User: What are the target and the starting design, and how do they sit together?

Advisor: The target is a putative Ig domain-containing protein from Pseudoscardovia radai, possibly just one domain of it: ATVTVDGLPDGLEYKDGAITGTPKAAGTSQVTVTASNGVGEKAVKTFKLTVNEAPVISTESLAAAQTGAAYSEDVTVTGTPAPTVDVSGLPAGLGYKDGKIAGTPTKSGEFTVVVSATNGTADPVTRELKLTVNEAASIATDALADGIAGQEYAQPIETA

The starting design is a 92-residue minibinder: DEEEEEEDEELKEILEQMLIQLEMYEEIFNEGHRKFQNFMRDVFDELEQKYGLDMGPFEQKFAIFLAKFWAMVARIFQKMRRMLEEMIERLQ

The two are predicted to dock like this:
């Protein structure tokens, strides 16, 4: 019997009784298989072939933040279907929404931010990112003492 | 026959209702997960502020644990959704 296969996406072929290869792009294809032995009517069957893309967390680093300053950093995750994303380990003042870590952090330090993504492929993916939040400089001195002309003067300035 | 077709349609409706409920529970899980993340972060921050403890190593381990836990549960929901969708397709 002669078997032909039409509609295969790029990277797949029919050879030696099997569809094999490495698909190059995500998508849905309509694959038609025709079988004939030269006698009578051909057998024809149409199949749906879906190729997904596993999630990839492309973000490799997060810019340093500063306490009291507005922060916004993209978290880039790709995949087909579009992945759902979870972010853990964010310091107070920061949240994750719609692909961005954003907010105004209130605590300085070094934080391990863990990004996880899934889109129904076999394995979810997880990536650890370091986030440094620097302490903003401040001046703790409330006032300068009065001075007297001709007299020595000293007023400490306290900073954090 | 006609009785078997009616039973298949009832089964399809049940499976579709199960998909809706599965999505609802997944949303509930994700909301609870976020709230628990925030709660535990606040606990670690309070212990550091009030008692001067260095909670950084524990915060790091906890963040990793929560991420792995979320991924495990997310995978379970996705496998269940795929199973239900495949069963529904077989009844069409």
């Amino acid at each position: 019997a002669t078997v032909t296969v039409d509609g295969l996406p790029d990277g797949l072929e029919y050879k030696d009784g099997a569809i094999t290869g490495t698909p190059k792009a995500a998508g849905t294809s309509q694959v038609t298989v025709t079988a004939s032995n030269g006698v009578g009517e051909k057998a024809v069957k149409t199949f749906k072939l879906t190729v997904n893309e596993a999630p990839v967390i492309s973000t490799e680093s997060l810019a340093a933040a500063q306490t009291g300053a507005a922060y916004s950093e993209d978290v880039t995750v790709t995949g087909t279907p579009a992945p759902t994303v979870d972010v853990s380990g964010l310091p107070a003042g920061l949240g994750y929404k719609d692909g961005k870590i954003a907010g105004t952090p209130t605590k300085s330090g070094e934080f391990t931010v863990v990004v996880s993504a899934t889109n129904g492929t076999a394995d979810p993916v997880t990536r650890e990112l370091k986030l440094t939040v620097n302490e903003a400089a401040s001046i703790a001195t409330d006032a300068l003492a009065d001075g007297i002309a001709g007299q020595e003067y000293a007023q400490p300035i306290e900073t954090a | 026959d006609e009785e078997e077709e009616e039973e298949d349609e009832e089964l399809k409706e049940i499976l579709e209702q199960m998909l809706i409920q599965l999505e609802m529970y997944e949303e509930i899980f994700n909301e609870g997960h976020r709230k628990f993340q925030n709660f535990m972060r606040d606990v670690f921050d309070e212990l550091e502020q009030k008692y001067g403890l260095d909670m950084g190593p524990f915060e790091q381990k906890f963040a990793i644990f929560l991420a792995k836990f979320w991924a495990m549960v997310a995978r379970i929901f996705q496998k269940m959704r795929r199973m239900l969708e495949e069963m529904i397709e077989r009844l069409q």

Two binder helices lie against the target's strands and loops. The first runs past target Asp86, Ser88 and Pro91 and offers acidic side chains to Lys107. The second crosses target Thr112 and Val114 toward the loop from Gly120 to Pro124. Every structure and effect here is a model's prediction, untested by experiment.

User: The first round makes Arg41→Ser and Ile64→Thr in the binder. Arg41 rests against target Pro91 and Ala92, and Ile64 against target Glu128. What happens?

Advisor: The pair is predicted to be strongly deleterious, and the variant cannot be placed reliably on the target. Both side chains shrink, which may remove useful packing, but their effects cannot be separated.

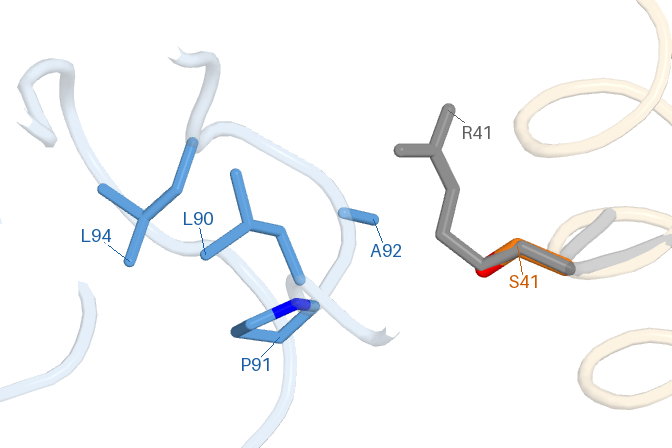
Arg41→Ser near target Pro91 and Ala92, with the old side chain gray, the new one orange and target residues blue. Throughout, dashed lines are the polar contacts of just the one model drawn; the text counts only contacts that most of the models share.

User: What about Arg41→His, at that same loop, with Gln60→Glu, where the glutamine lies against target Thr112?

Advisor: This is predicted to be very harmful, with no dependable binding arrangement. Histidine lacks arginine's reach, and glutamate adds negative charge near target Glu110. Either could be responsible.

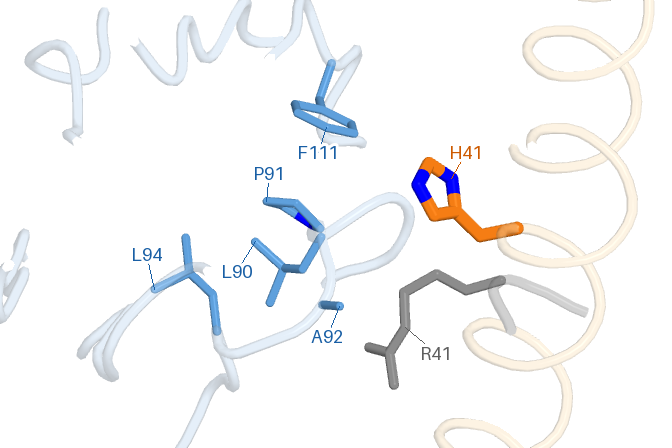
Arg41→His beside target Leu90, Pro91 and Ala92.

User: Binder Asp45 forms a salt bridge with target Lys107. How does Asp45→Asn fare?

Advisor: It is predicted to be deleterious, and the binder's position becomes uncertain. Asparagine keeps roughly the same shape without the charge, so the attraction to the lysine probably matters.

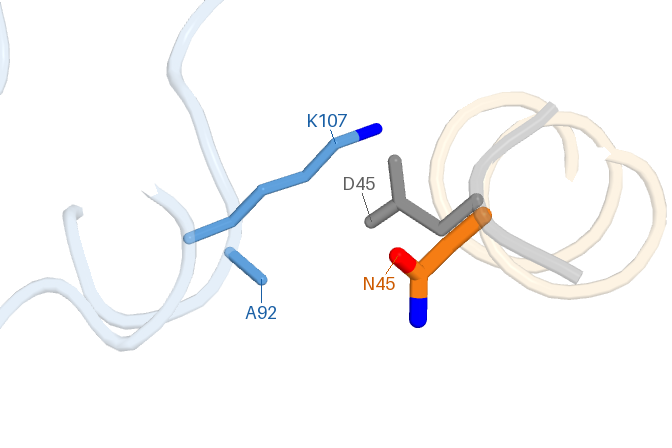
Asp45→Asn with target Ala92 and Lys107.

User: Next is Gln78→Met. The glutamine touches target Thr118 and Gly120, hydrogen bonding to the former and to the latter's backbone.

Advisor: The substitution is predicted to be beneficial and enters the running best. Met78 lies along target Gly120, Thr121 and Ala122, while binder Ala74 gains contact with target Thr118. A flexible nonpolar chain fitted to this loop seems worth more than the lost hydrogen bonds.

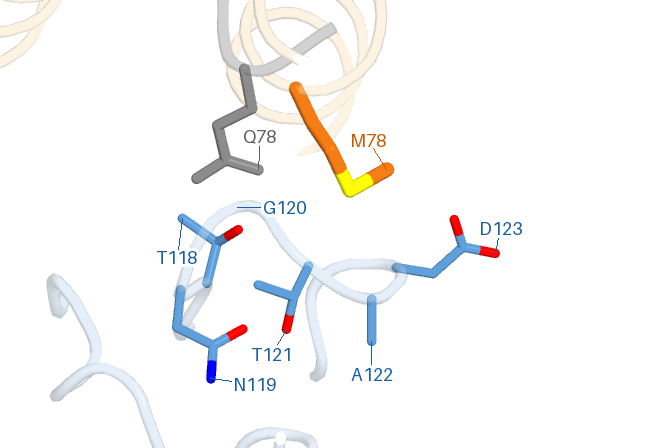
Gln78→Met by the target stretch from Thr118 to Asp123.

User: Now Trp70→Gln and Arg75→Asn. Trp70 covers target Thr84, Asp86 and Ser116 through Thr118. Arg75 pairs with target Asp123 and leans on Pro124.

Advisor: Together they are predicted to be severely deleterious, and no trustworthy complex emerges. A broad ring and a salt bridge disappear at once, and either loss might be enough.

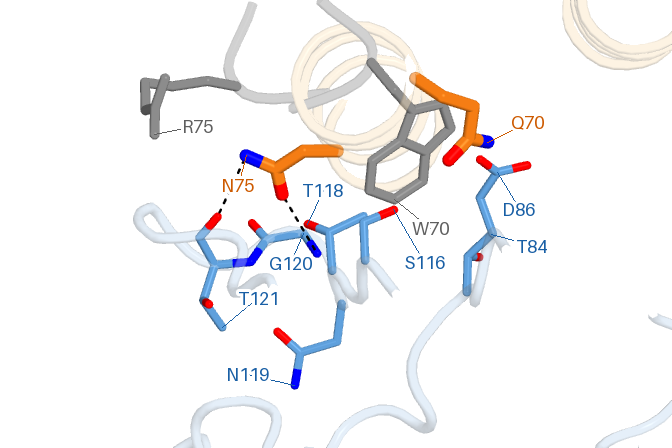
Trp70→Gln and Arg75→Asn, with target residues including Thr84, Asp86, Ser116 and Thr118.

User: And Arg41→Phe alone? In the running best, the arginine hydrogen bonds to the backbone of target Leu90, besides touching Pro91 and Ala92.

Advisor: That is predicted to be highly harmful. Phe41 meets target Gly89 instead, giving up those contacts. The loop appears to need arginine's length and polar tip, which bulk cannot replace.

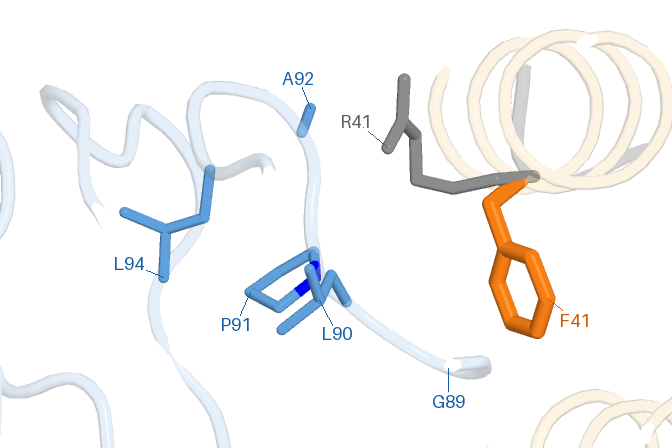
Arg41→Phe beside target Gly89, Leu90, Pro91 and Ala92.

User: The next round combines Ala63→Ile with Met78→Tyr. Ala63's backbone hydrogen bonds to target Ser88, and Met78 lines the target's Gly120 to Ala122 loop.

Advisor: The combination is predicted to be harmful. Ile63 touches target Ser88, Gly89 and Val114 without that hydrogen bond. Tyr78 shifts to target Asn119 and Gly120, bonding to the asparagine's backbone. Elsewhere, binder Glu59 loses its salt bridge to target Lys107. The larger side chains may be nudging the binder out of place.

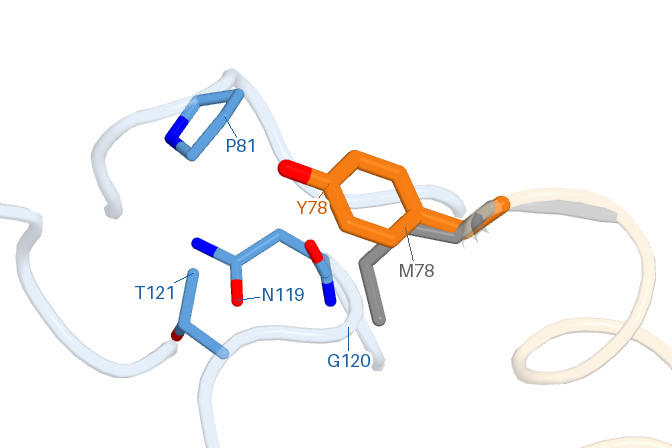
Met78→Tyr near target Asn119, Gly120 and Thr121, with the old binder laid onto the new pose.

User: What of Gln37→Val, Glu48→Ile, Glu59→Lys and Arg75→Tyr together? Gln37 bonds to the backbone of target Val87 and touches Ser88. Both glutamates pair with target Lys107, and Arg75 with Asp123.

Advisor: The set is predicted to be strongly deleterious, leaving the binder without a credible placement. It strips away polar partners across the interface and puts a positive charge near target Lys107. No single substitution can be blamed.

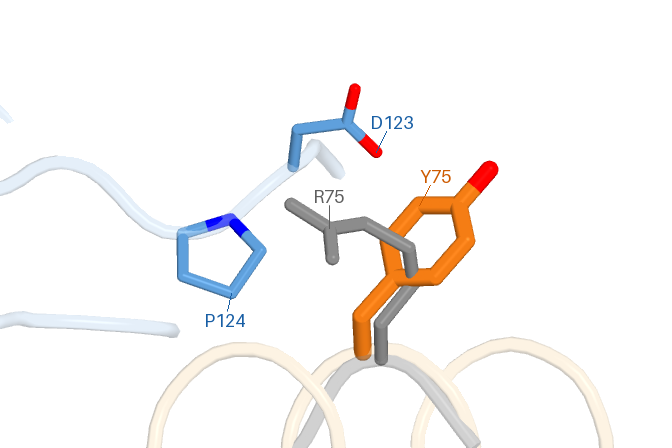
Arg75→Tyr by target Asp123 and Pro124, with the variant laid onto the earlier design's pose.

User: Then Ile64→Asp, next to target Glu128, with Arg75→Gln, at target Asp123 and Pro124?

Advisor: These are predicted to be very harmful. Asp64 brings its negative charge close to target Glu128. Gln75 still touches target Pro124 but trades the salt bridge for a hydrogen bond to Ala122's backbone. Repulsion and lost attraction plausibly both contribute.

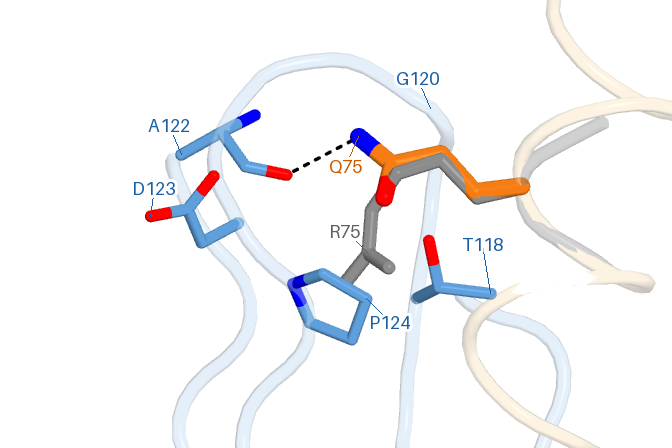
Arg75→Gln near target Ala122, Asp123 and Pro124, with the old binder laid onto the new pose.

User: Binder Glu59 has a salt bridge to target Lys107. What does Glu59→Asp do?

Advisor: It is predicted to be deleterious. Asp59 only grazes target Phe111, and the bridge is gone. The shorter side chain probably carries a charge that can no longer reach its partner.

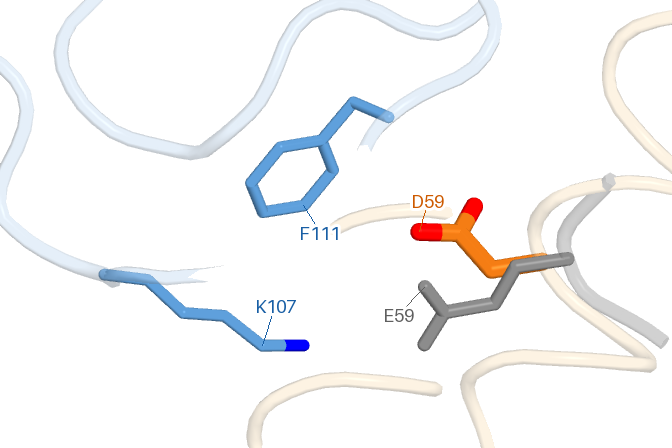
Glu59→Asp with target Lys107 and Phe111.

User: Next come Met18→Gln and Gln60→Asn. Met18 has no lasting contact with the target, while Gln60 rests on target Thr112.

Advisor: The pair is predicted to be helpful, and both join the running best. Asn60 hydrogen bonds to the backbone of target Glu110 and Thr112 and nestles against Phe111 and Thr112. Its shorter amide seems well spaced for this strand. Gln18 stays off the interface, so Asn60 is the likelier cause, though it is not tried alone.

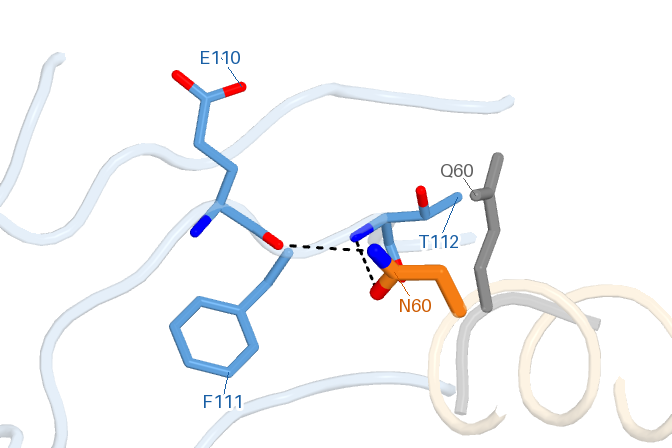
Gln60→Asn beside target Glu110, Phe111 and Thr112.

User: How about Ala74→Gln, where the alanine touches target Thr118?

Advisor: The change is predicted to be neutral and is not carried forward. Gln74 touches the same threonine, so there appears to be room for it but little to gain.

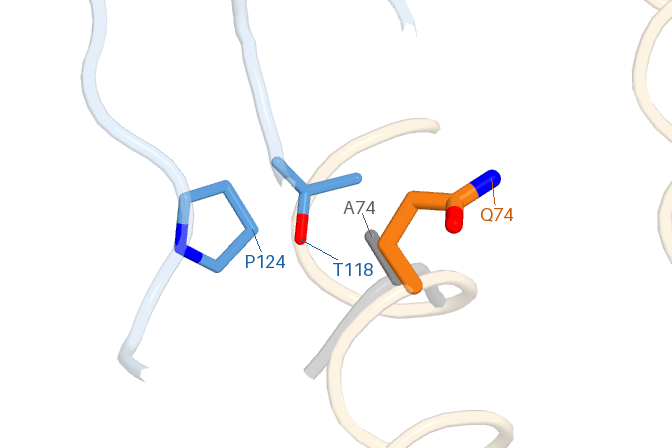
Ala74→Gln with target Thr118 and Pro124.

User: This round makes Leu11→Met, Gly56→Leu, Glu59→Gln and Ile64→Val. Leu11 and Gly56 have no steady target contacts. Glu59 pairs with target Lys107, and Ile64 touches target Thr112 and Glu128.

Advisor: The group is predicted to be beneficial, and all four pass into the running best. Leu56 now covers target Gly109, Glu110 and Phe111. Gln59 only brushes target Lys107 and Phe111, Val64 lightly meets target Thr112, Val114 and Glu128, and Met11 makes no steady contact. The new leucine packing may outweigh the lost salt bridge, and leucine also suits a helix better than glycine, but no variant isolates it.

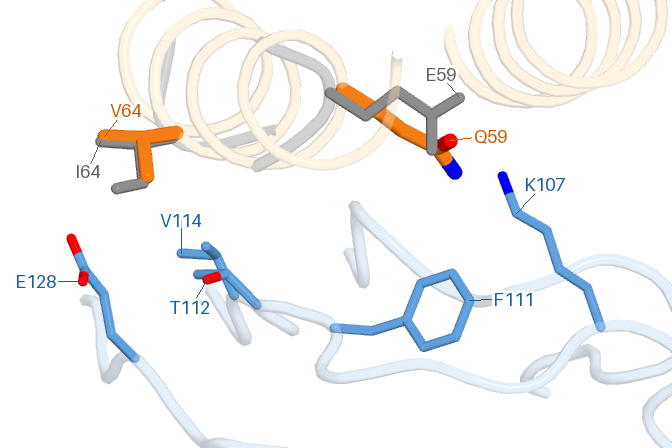
Ile64→Val and Glu59→Gln among target Lys107, Phe111, Thr112, Val114 and Glu128.

User: What about Met80→Ile and Leu84→Ile? Neither binder residue keeps contact with the target.

Advisor: They are predicted to be harmless but bring no gain, so the running best stays. Neither isoleucine engages the target, which fits a conservative exchange away from the interface.

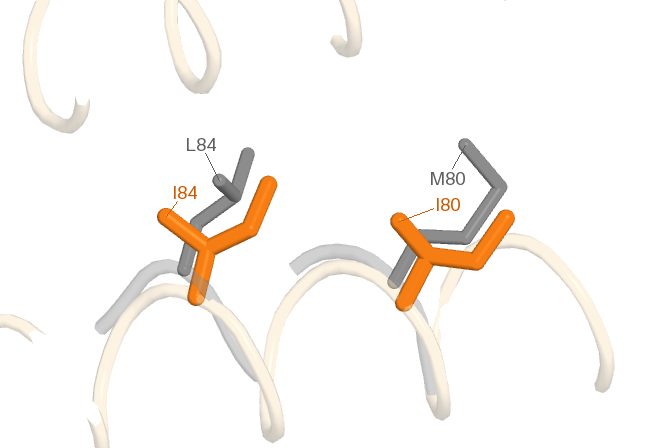
Met80→Ile and Leu84→Ile, with no target residue close enough to be drawn.

User: Now Gln21→Lys and Gln37→Lys. Gln21 is off the interface. Gln37 hydrogen bonds to target Asp86 and the Val87 backbone, and touches Ser88.

Advisor: This pair is predicted to be neutral and is not kept. Lys37 makes a salt bridge with target Asp86 and preserves the other contacts, while Lys21 remains uninvolved. Either long hydrogen bond donor seems to serve at position 37.

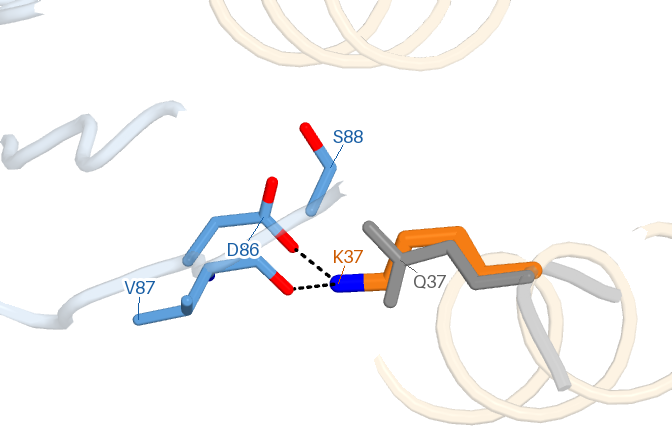
Gln37→Lys beside target Asp86, Val87 and Ser88.

User: And Asp45→Glu, Ala74→Leu, Arg75→His and Arg81→Tyr? Asp45 pairs with target Lys107, Ala74 touches Thr118, and Arg75 engages Asp123 and Pro124. Arg81 has no steady partner on the target.

Advisor: The set is predicted to be harmful. Glu45 only skims target Ala92 and Lys107, and Leu74 moves to target Thr84. His75 hydrogen bonds to target Thr118 rather than pairing with Asp123, and Tyr81 stays clear. Binder Gln37 also loses its hold on target Asp86 through Ser88. The lost salt bridges and this slippage are plausible causes.

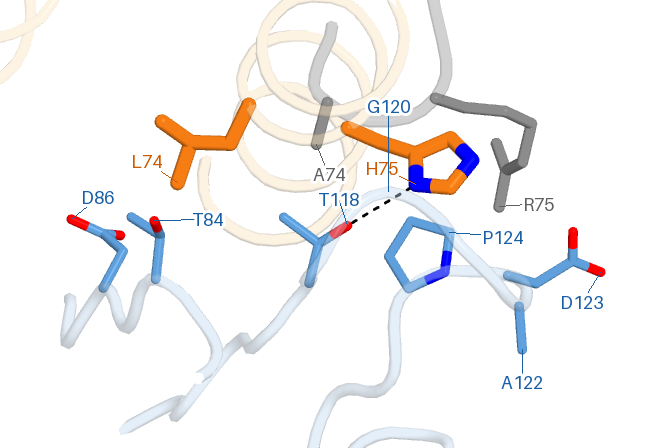
Arg75→His and Ala74→Leu, with target residues including Thr84, Thr118, Asp123 and Pro124.

User: Ala63 sits against target Ser88 and hydrogen bonds to it through its own backbone. What does Ala63→Pro do?

Advisor: It is predicted to be severely deleterious. Pro63 keeps those contacts and adds target Gly89, so its own contacts do not explain the result. However, binder Gln37 loses its bond to target Val87, and binder Leu56 leaves target Gly109 and Glu110. Proline probably distorts the helix, with effects farther along the interface.

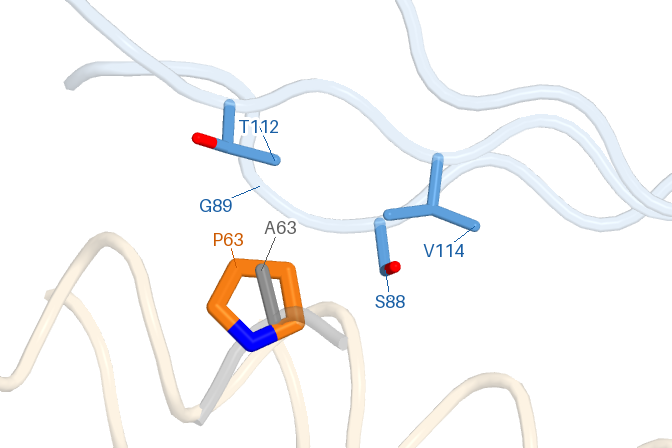
Ala63→Pro among target Ser88, Gly89, Thr112 and Val114.

User: Consider Arg41→Ser, Arg75→Gln, Met78→Tyr and Arg82→Gln. Arg41 touches target Pro91 and Ala92, and Arg75 engages Asp123 and Pro124. Met78 lines target Gly120 to Ala122, and Arg82 bonds to the Thr121 backbone.

Advisor: Together these are predicted to be highly harmful. Ser41 scarcely reaches target Ala92, and Gln82 scarcely reaches Gly120. Gln75 bonds to target Thr118 and the Ala122 backbone but lacks the salt bridge, while Tyr78 again shifts toward target Asn119. The new hydrogen bonds apparently cannot offset the losses, whose individual shares are unknown.

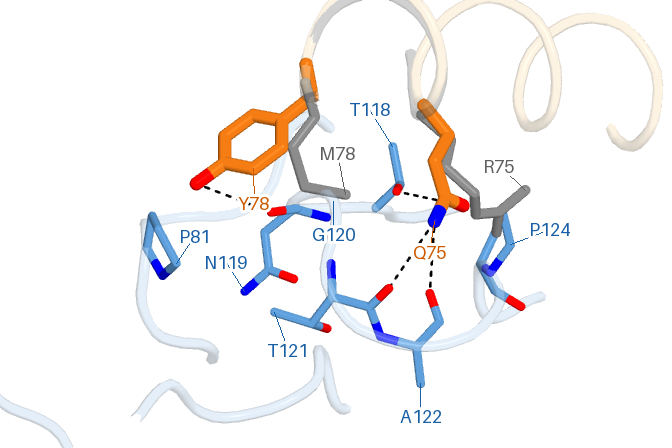
Met78→Tyr and Arg75→Gln near target Thr118, Asn119, Gly120 and Pro124, with the old binder laid onto the new pose.

User: Which design comes out best overall?

Advisor: The one carrying Leu11→Met, Met18→Gln, Gly56→Leu, Glu59→Gln, Gln60→Asn, Ile64→Val and Gln78→Met. It is predicted to be far better than the start, with a confidently modelled interface: DEEEEEEDEEMKEILEQQLIQLEMYEEIFNEGHRKFQNFMRDVFDELEQKYGLDMLPFQNKFAVFLAKFWAMVARIFMKMRRMLEEMIERLQ

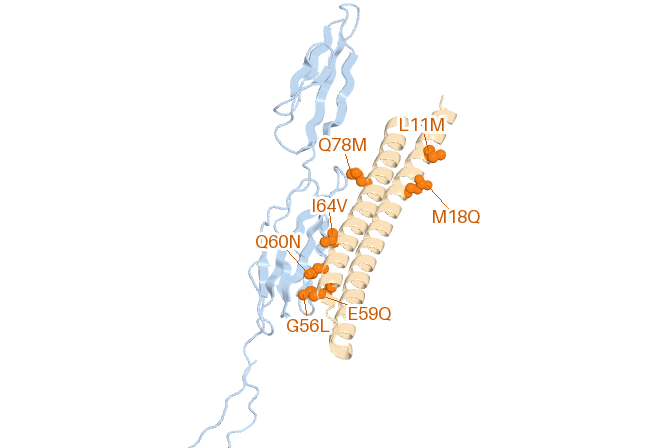
The whole final complex, with the target pale blue, the binder pale orange and side chains that differ from the start as orange spheres.

User: So what does this target want from a binder?

Advisor: On the first helix, the predictions favor a long hydrogen bond donor, glutamine or lysine, at binder position 37, beside His33 and facing target Asp86. They favor Arg41 against the target's Pro91 loop and Asp45 opposite target Lys107, which binder Glu48 also engages.

On the second helix, they favor small Ala63 against target Ser88 and flexible, nonpolar Met78 along the target's Gly120 loop. Leu56 and Asn60 appear to suit the target stretch from Gly109 to Thr112. Trp70 across the strands and Arg75 at target Asp123 also look worth keeping, although these four positions change only alongside others.

The predictions argue against phenylalanine at binder position 41, asparagine at 45, aspartate at 59 and proline at 63. Less directly, they also disfavor shorter side chains at 41, bulk at 63, tyrosine at 78 and a negative charge at 64 facing target Glu128.